The starting design was a 90-residue minibinder, modelled with its first strand lying along a strand of the target, thymidylate synthase from Pseudomonadota (the sequence may be one domain of it).

Target sequence: MGQVELRLSDCVRIARDVMARQVGEDVVMLDLARGDYFGLDSVGARVWQLMGEGKTLAEVCNVMMQEYEVSRETIEHDVTMLAEELAARGLIIPG

Starting design: MRPLRGYRVFRYRPLWELITEDYRIAVLESERGGYVQALPLPLGEDIEENELIVERLEDPEREEEEIKRNPDEIAREYREIAEFARRLRR

Co-folded model of the target and the binder:
Amino acid sequence: MGQVELRLSDCVRIARDVMARQVGEDVVMLDLARGDYFGLDSVGARVWQLMGEGKTLAEVCNVMMQEYEVSRETIEHDVTMLAEELAARGLIIPG
Amino acid sequence: MRPLRGYRVFRYRPLWELITEDYRIAVLESERGGYVQALPLPLGEDIEENELIVERLEDPEREEEEIKRNPDEIAREYREIAEFARRLRR
Repeated sequence: MGQVELRLSDCVRIARDVMARQVGEDVVMLDLARGDYFGLDSVGARVWQLMGEGKTLAEVCNVMMQEYEVSRETIEHDVTMLAEELAARGLIIPG
Repeated sequence: MRPLRGYRVFRYRPLWELITEDYRIAVLESERGGYVQALPLPLGEDIEENELIVERLEDPEREEEEIKRNPDEIAREYREIAEFARRLRR
């Protein structure tokens, strides 16, 4: 039950009890509900920022391909997997 | 164009954590480095009223020792930062 399947047409929102701040290229997060601390490196931090703008995962992939040297197949897999991991940890929600 | 590098998600381990009625402070460590994270309390209902302060640490173990040695001073510094942040909101 901790797994969430997401499609490229989906949008996500940051979960209500999650606070985040950018530090350098990283994002550092506090999950207030669980008292857990997480972080994202530069790639994940960029994806997080784009998700917070309300983009679909497909749109996030489009932006990432403009900024990173990566194939469409690879970035679609990576963004989807990251989003599903974040959702499984309760850091984002579909929607 | 940048090569695609990075981790997806990593969990910080708190070396030290102090929660009071006025703030929550944690010194965090992971394979990517150390941070101090401070959250002024009490929490407001609007996201804009809740200011999470994060600063990178070069030596998280030394900072932890300093906080343990003088926690009231460190807490005062973070309270002052939180109060300043709240004034900017007005």

Binder F10 and Y12 paired their backbones with target G39 and Y37, while binder P14, E17, R24, A26, L28 and Q37 gathered around the ring of target Y37. On one side, the binder's N-terminal loop followed target E67 to V70, with L4 reaching target V43. On the other, binder L39 and L52 covered a patch formed by target M19, R21 and L30. All structures, and all judgments of whether binding rose, fell or held, were computed rather than measured. Every replacement was made in the binder and compared with the working design, the best one so far.

The first trial combined L4F, P14W and A26Y, and was predicted to destabilize the complex. No reliable pose emerged, so the new contacts were unknown. P14 and A26 had both rested against target Y37, where large rings may not have fitted, but the loss could not be assigned to any one replacement.

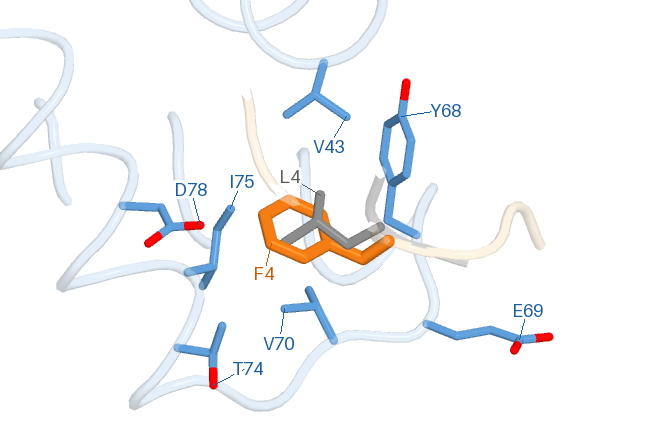
L4F near target V43, Y68, V70 and I75, with the old side chain in gray, the new one in orange and target residues in blue. These views use one predicted model apiece and draw its polar contacts as dashes; the text follows the consensus of the predictions, so the two can differ.

With R2Q, R11W and Y35F together, predicted stability was essentially unchanged. Binder Q2 lost the salt bridge to target E25 but kept a backbone hydrogen bond to target E69. Binder W11 still lay against target F38 without the bridge to target D36, and binder F35 no longer held target V23, D26 or V28. These polar links seemed dispensable, although new contacts elsewhere may have compensated.

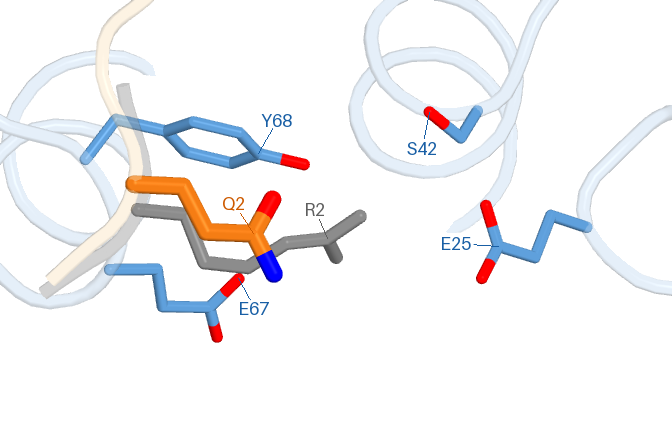
R2Q with target E25, S42, E67 and Y68.

R24Y was likewise predicted to leave stability where it was. The tyrosine preserved the hydrogen bond to target Y37 but lost the contact with target L30, suggesting that a positive charge was not required here.

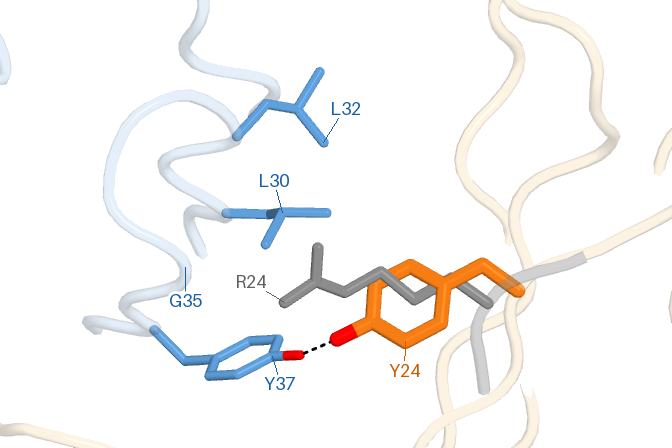
R24Y with target L30, L32, G35 and Y37.

The next trial, R32Q, made no appreciable difference to predicted stability. The arginine had formed a salt bridge with target D26 and touched target D41, whereas glutamine only grazed D26. Exposed salt bridges often contribute little, because water solvates the separated charges well.

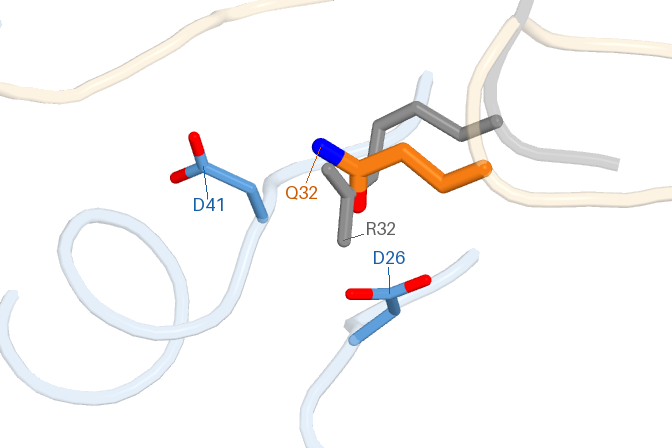
R32Q with target D26 and D41.

Shortening a side chain with E17A also came out neutral in the prediction. Alanine gave up both the hydrogen bond and the packing against target Y37. Binder A38 came into contact with that ring, and binder P40 with target M19 and L30, which may have offset the loss.

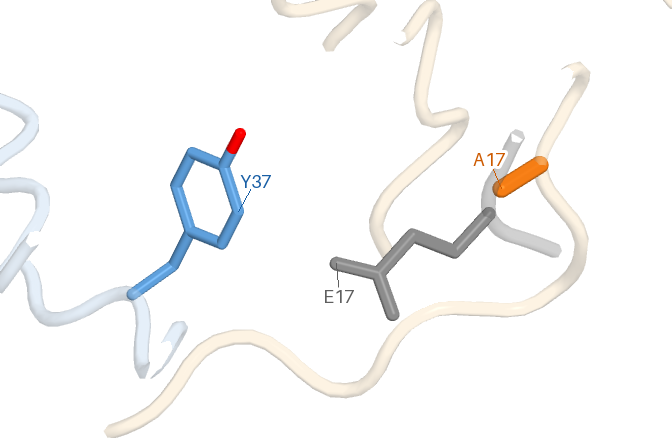
E17A with target Y37.

L43M was predicted neither to stabilize nor to destabilize the complex. Methionine settled against target L32, which leucine had only brushed, but this extra contact from a flexible loop side chain brought no evident benefit.

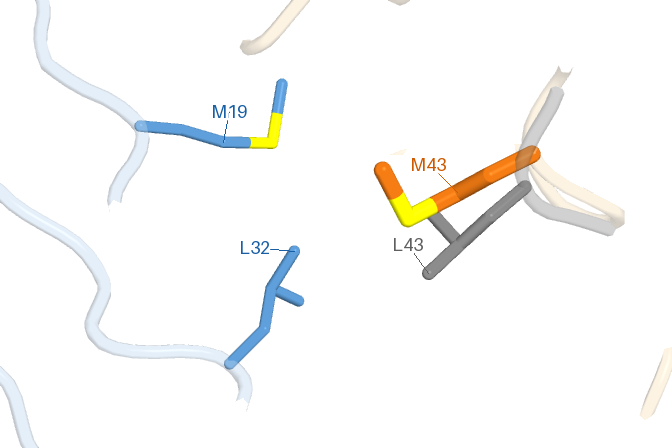
L43M with target M19 and L32.

L28E was predicted to destabilize the complex. The leucine had supplied a nonpolar surface for target Y37, and the variant could not be placed with confidence. A carboxylate is costly to remove from water, which plausibly made it a poor substitute.

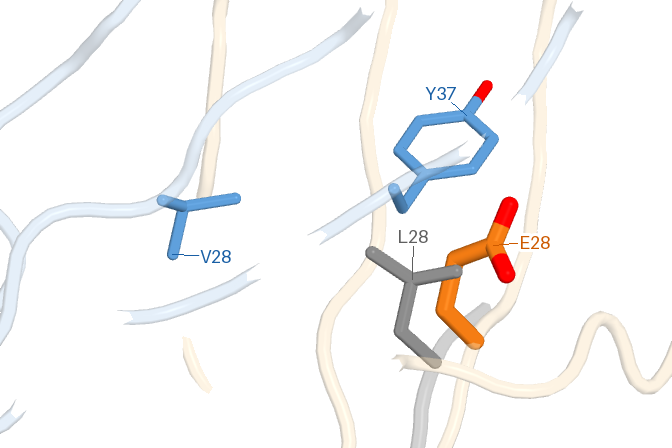
L28E with target V28 and Y37.

At the same position, L28H was also predicted to destabilize the complex, again leaving the pose uncertain. Histidine is mostly uncharged, so charge alone was unlikely to explain both results. The site appeared to prefer leucine's nonpolar character or its shape.

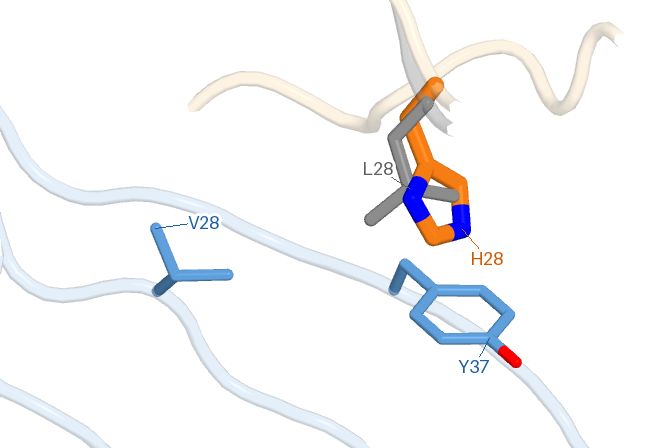
L28H with target V28 and Y37.

Predicted stability held steady with Y12W. Tryptophan retained the backbone hydrogen bond to target Y37 and the contacts with target V28, Y37 and F38, though not G39. The position evidently had room for a larger aromatic side chain, without rewarding it.

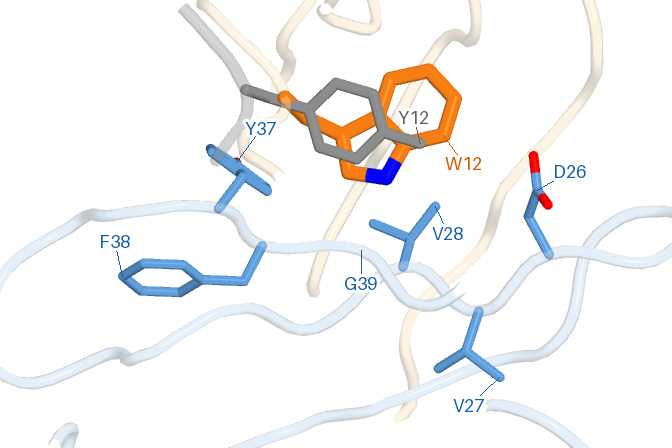
Y12W with target V28, Y37, F38 and G39.

Together, Y12F, L28F and Q37Y were predicted to destabilize the complex. All three original residues had touched target Y37, and no dependable pose showed what replaced those contacts. Crowding around the ring was one possibility, consistent with the sensitivity of binder position 28, but the individual effects were not separated.

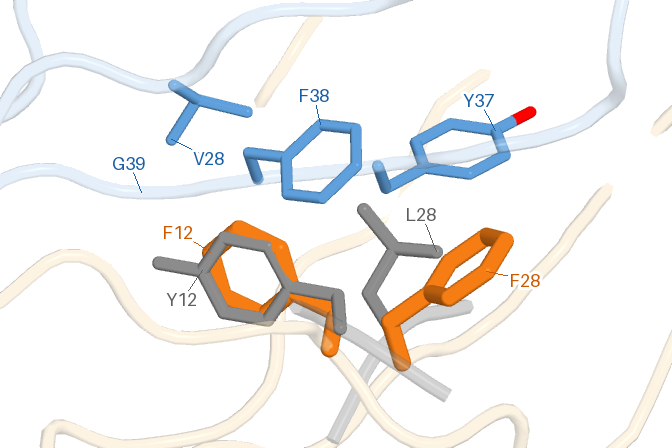
Y12F and L28F with target V28, Y37, F38 and G39.

Y12G was predicted to destabilize the complex severely. The binding arrangement became uncertain once the ring that had spanned target V28 and Y37 to G39 was gone. Glycine can still make backbone hydrogen bonds, but it offers no side chain and favors strands poorly. Given that tryptophan was tolerated, a large ring probably supported both packing and strand pairing.

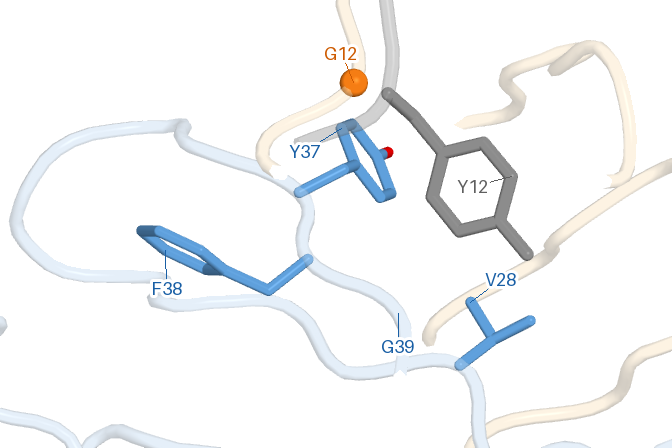
Y12G with target V28, Y37, F38 and G39.

The combination of R32Y, L39Y and L52M left predicted stability about the same. Binder Y32 made no lasting contact, and binder Y39 touched target L30 instead of M19. Binder M52 kept target M19 and R21 while trading L30 for A20. Coverage of this patch seemed to have been rearranged more than extended.

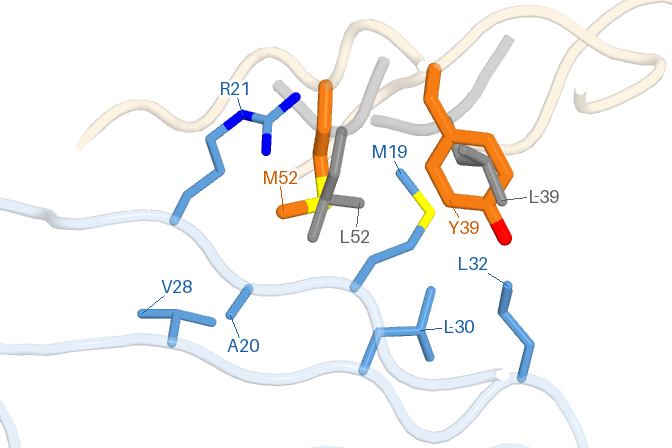
L52M and L39Y with target M19, A20, R21, L30 and L32.

For R11V, P14D and R32T, the prediction was strong destabilization of the complex, with no trustworthy pose. The original residues had engaged target D36 and F38, Y37, and D26 and D41, respectively. Both arginines had been replaced earlier without penalty, which cast some suspicion on placing aspartate beside target Y37, though these particular replacements were never tested singly.

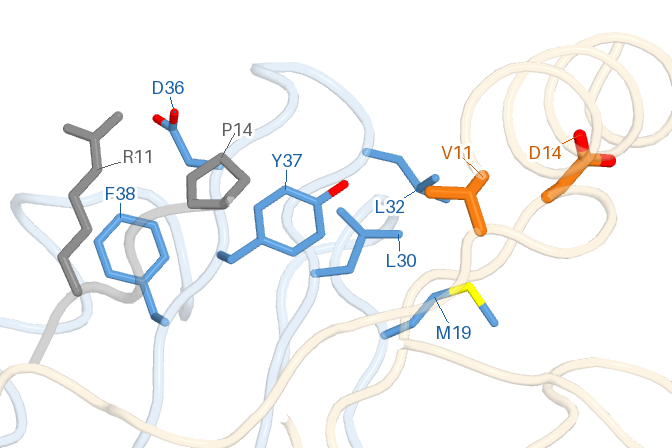
R11V and P14D with target D36, Y37 and F38, the variant laid onto the earlier design's pose.

R5Y was predicted to stabilize the complex and was carried into the working design. The arginine had only skimmed target V43, and the tyrosine had no persistent target partner. Binder L39 gained a contact with target L32, but the contacts did not clearly explain the improvement.

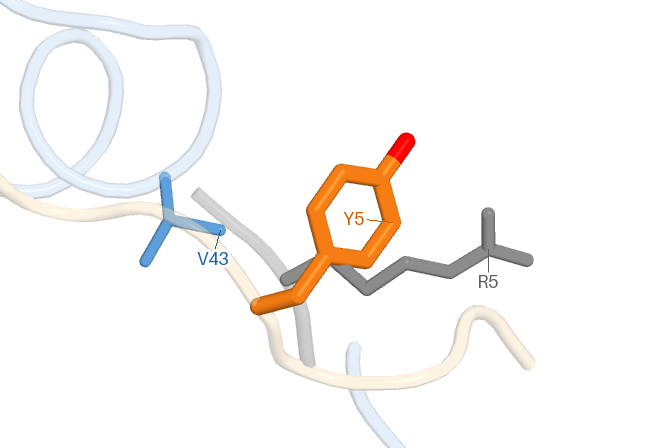
R5Y with target V43.

Changing that residue again, with Y5L, had little effect on predicted stability, so Y5 stayed. Leucine made only glancing contact with target D78. Since it did about as well as tyrosine, the earlier gain may have come from removing arginine more than from adding a ring.

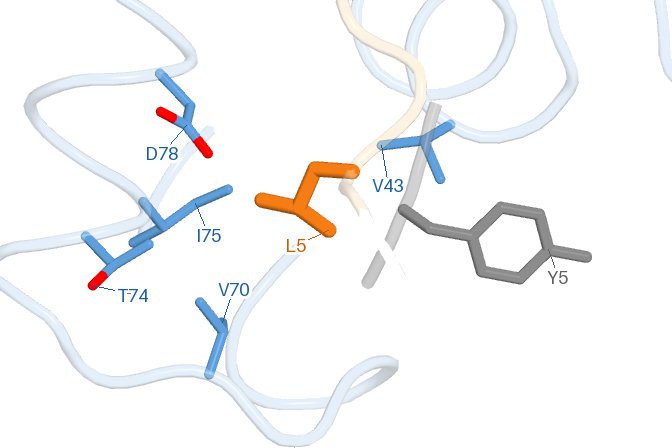
Y5L with target V43, V70, I75 and D78.

P40Y was predicted to stabilize the complex greatly, and it joined Y5 in the working design. Proline had made no sustained contact, whereas tyrosine lay across target M19, L30 and L32. Burying these nonpolar side chains under one broad ring was a likely source of the gain, and removing proline may also have suited the binder's third strand. The improvement came even though binder Y35 lost its contacts with target V23 and D26.

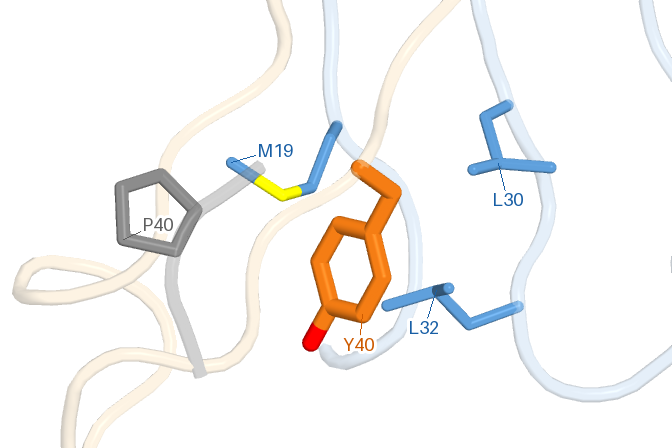
P40Y with target M19, L30 and L32, the old binder laid onto the new pose.

L4F, Y7V and I47P in combination were predicted to stabilize the complex further, and all were kept. Binder L4 had by then been touching target V43, V70 and I75, and F4 extended this to target Y68, T74 and D78. Binder V7 retained the tyrosine's contacts with target D78 and L82 and added V43 and G44. Binder P47 gave up target D17, M19 and L32. A closer fit of the N-terminal loop against the target's helices could explain the result, but the credit belonged to the set. L4F had also appeared in the first trial, so that loss probably reflected its companions or the earlier background.

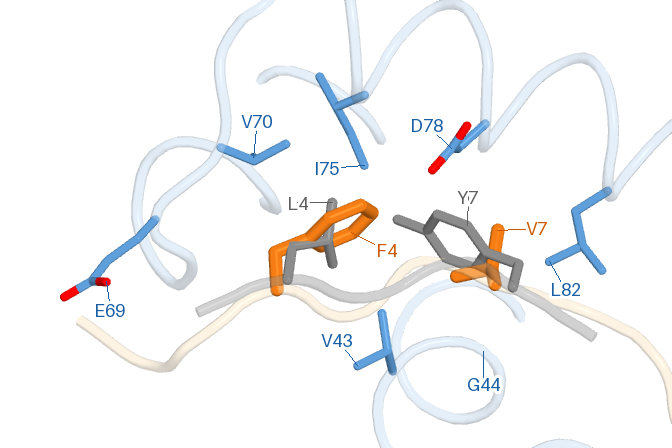
L4F and Y7V with target V43, G44, V70, I75, D78 and L82.

The best design overall thus carried L4F, R5Y, Y7V, P40Y and I47P. It had a confidently modelled interface and was predicted to form a far more stable complex than the starting design.

Final design: MRPFYGVRVFRYRPLWELITEDYRIAVLESERGGYVQALYLPLGEDPEENELIVERLEDPEREEEEIKRNPDEIAREYREIAEFARRLRR

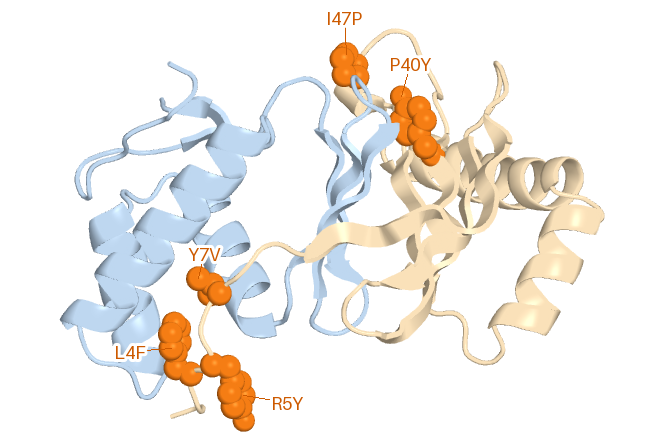
The whole final complex, with the target in pale blue, the binder in pale orange and side chains that differ from the start as orange spheres.

For this target, the predictions favored a binder that paired its strand with target Y37 to G39 through positions 10 and 12, with a large aromatic side chain at 12 and leucine at 28 against target Y37. The clearest gain came from tyrosine at binder position 40, covering target M19, L30 and L32, while binder L52 covered the adjoining surface at target R21. Against the target's helices, phenylalanine at binder position 4 and valine at 7 were favored as a set with proline at 47, and an uncharged tyrosine or leucine suited position 5. The salt bridges tested at binder positions 2, 11 and 32 appeared negotiable. The predictions argued against glycine at binder position 12, against charged or polar residues at 28 and, less certainly, against adding bulk or negative charge around target Y37.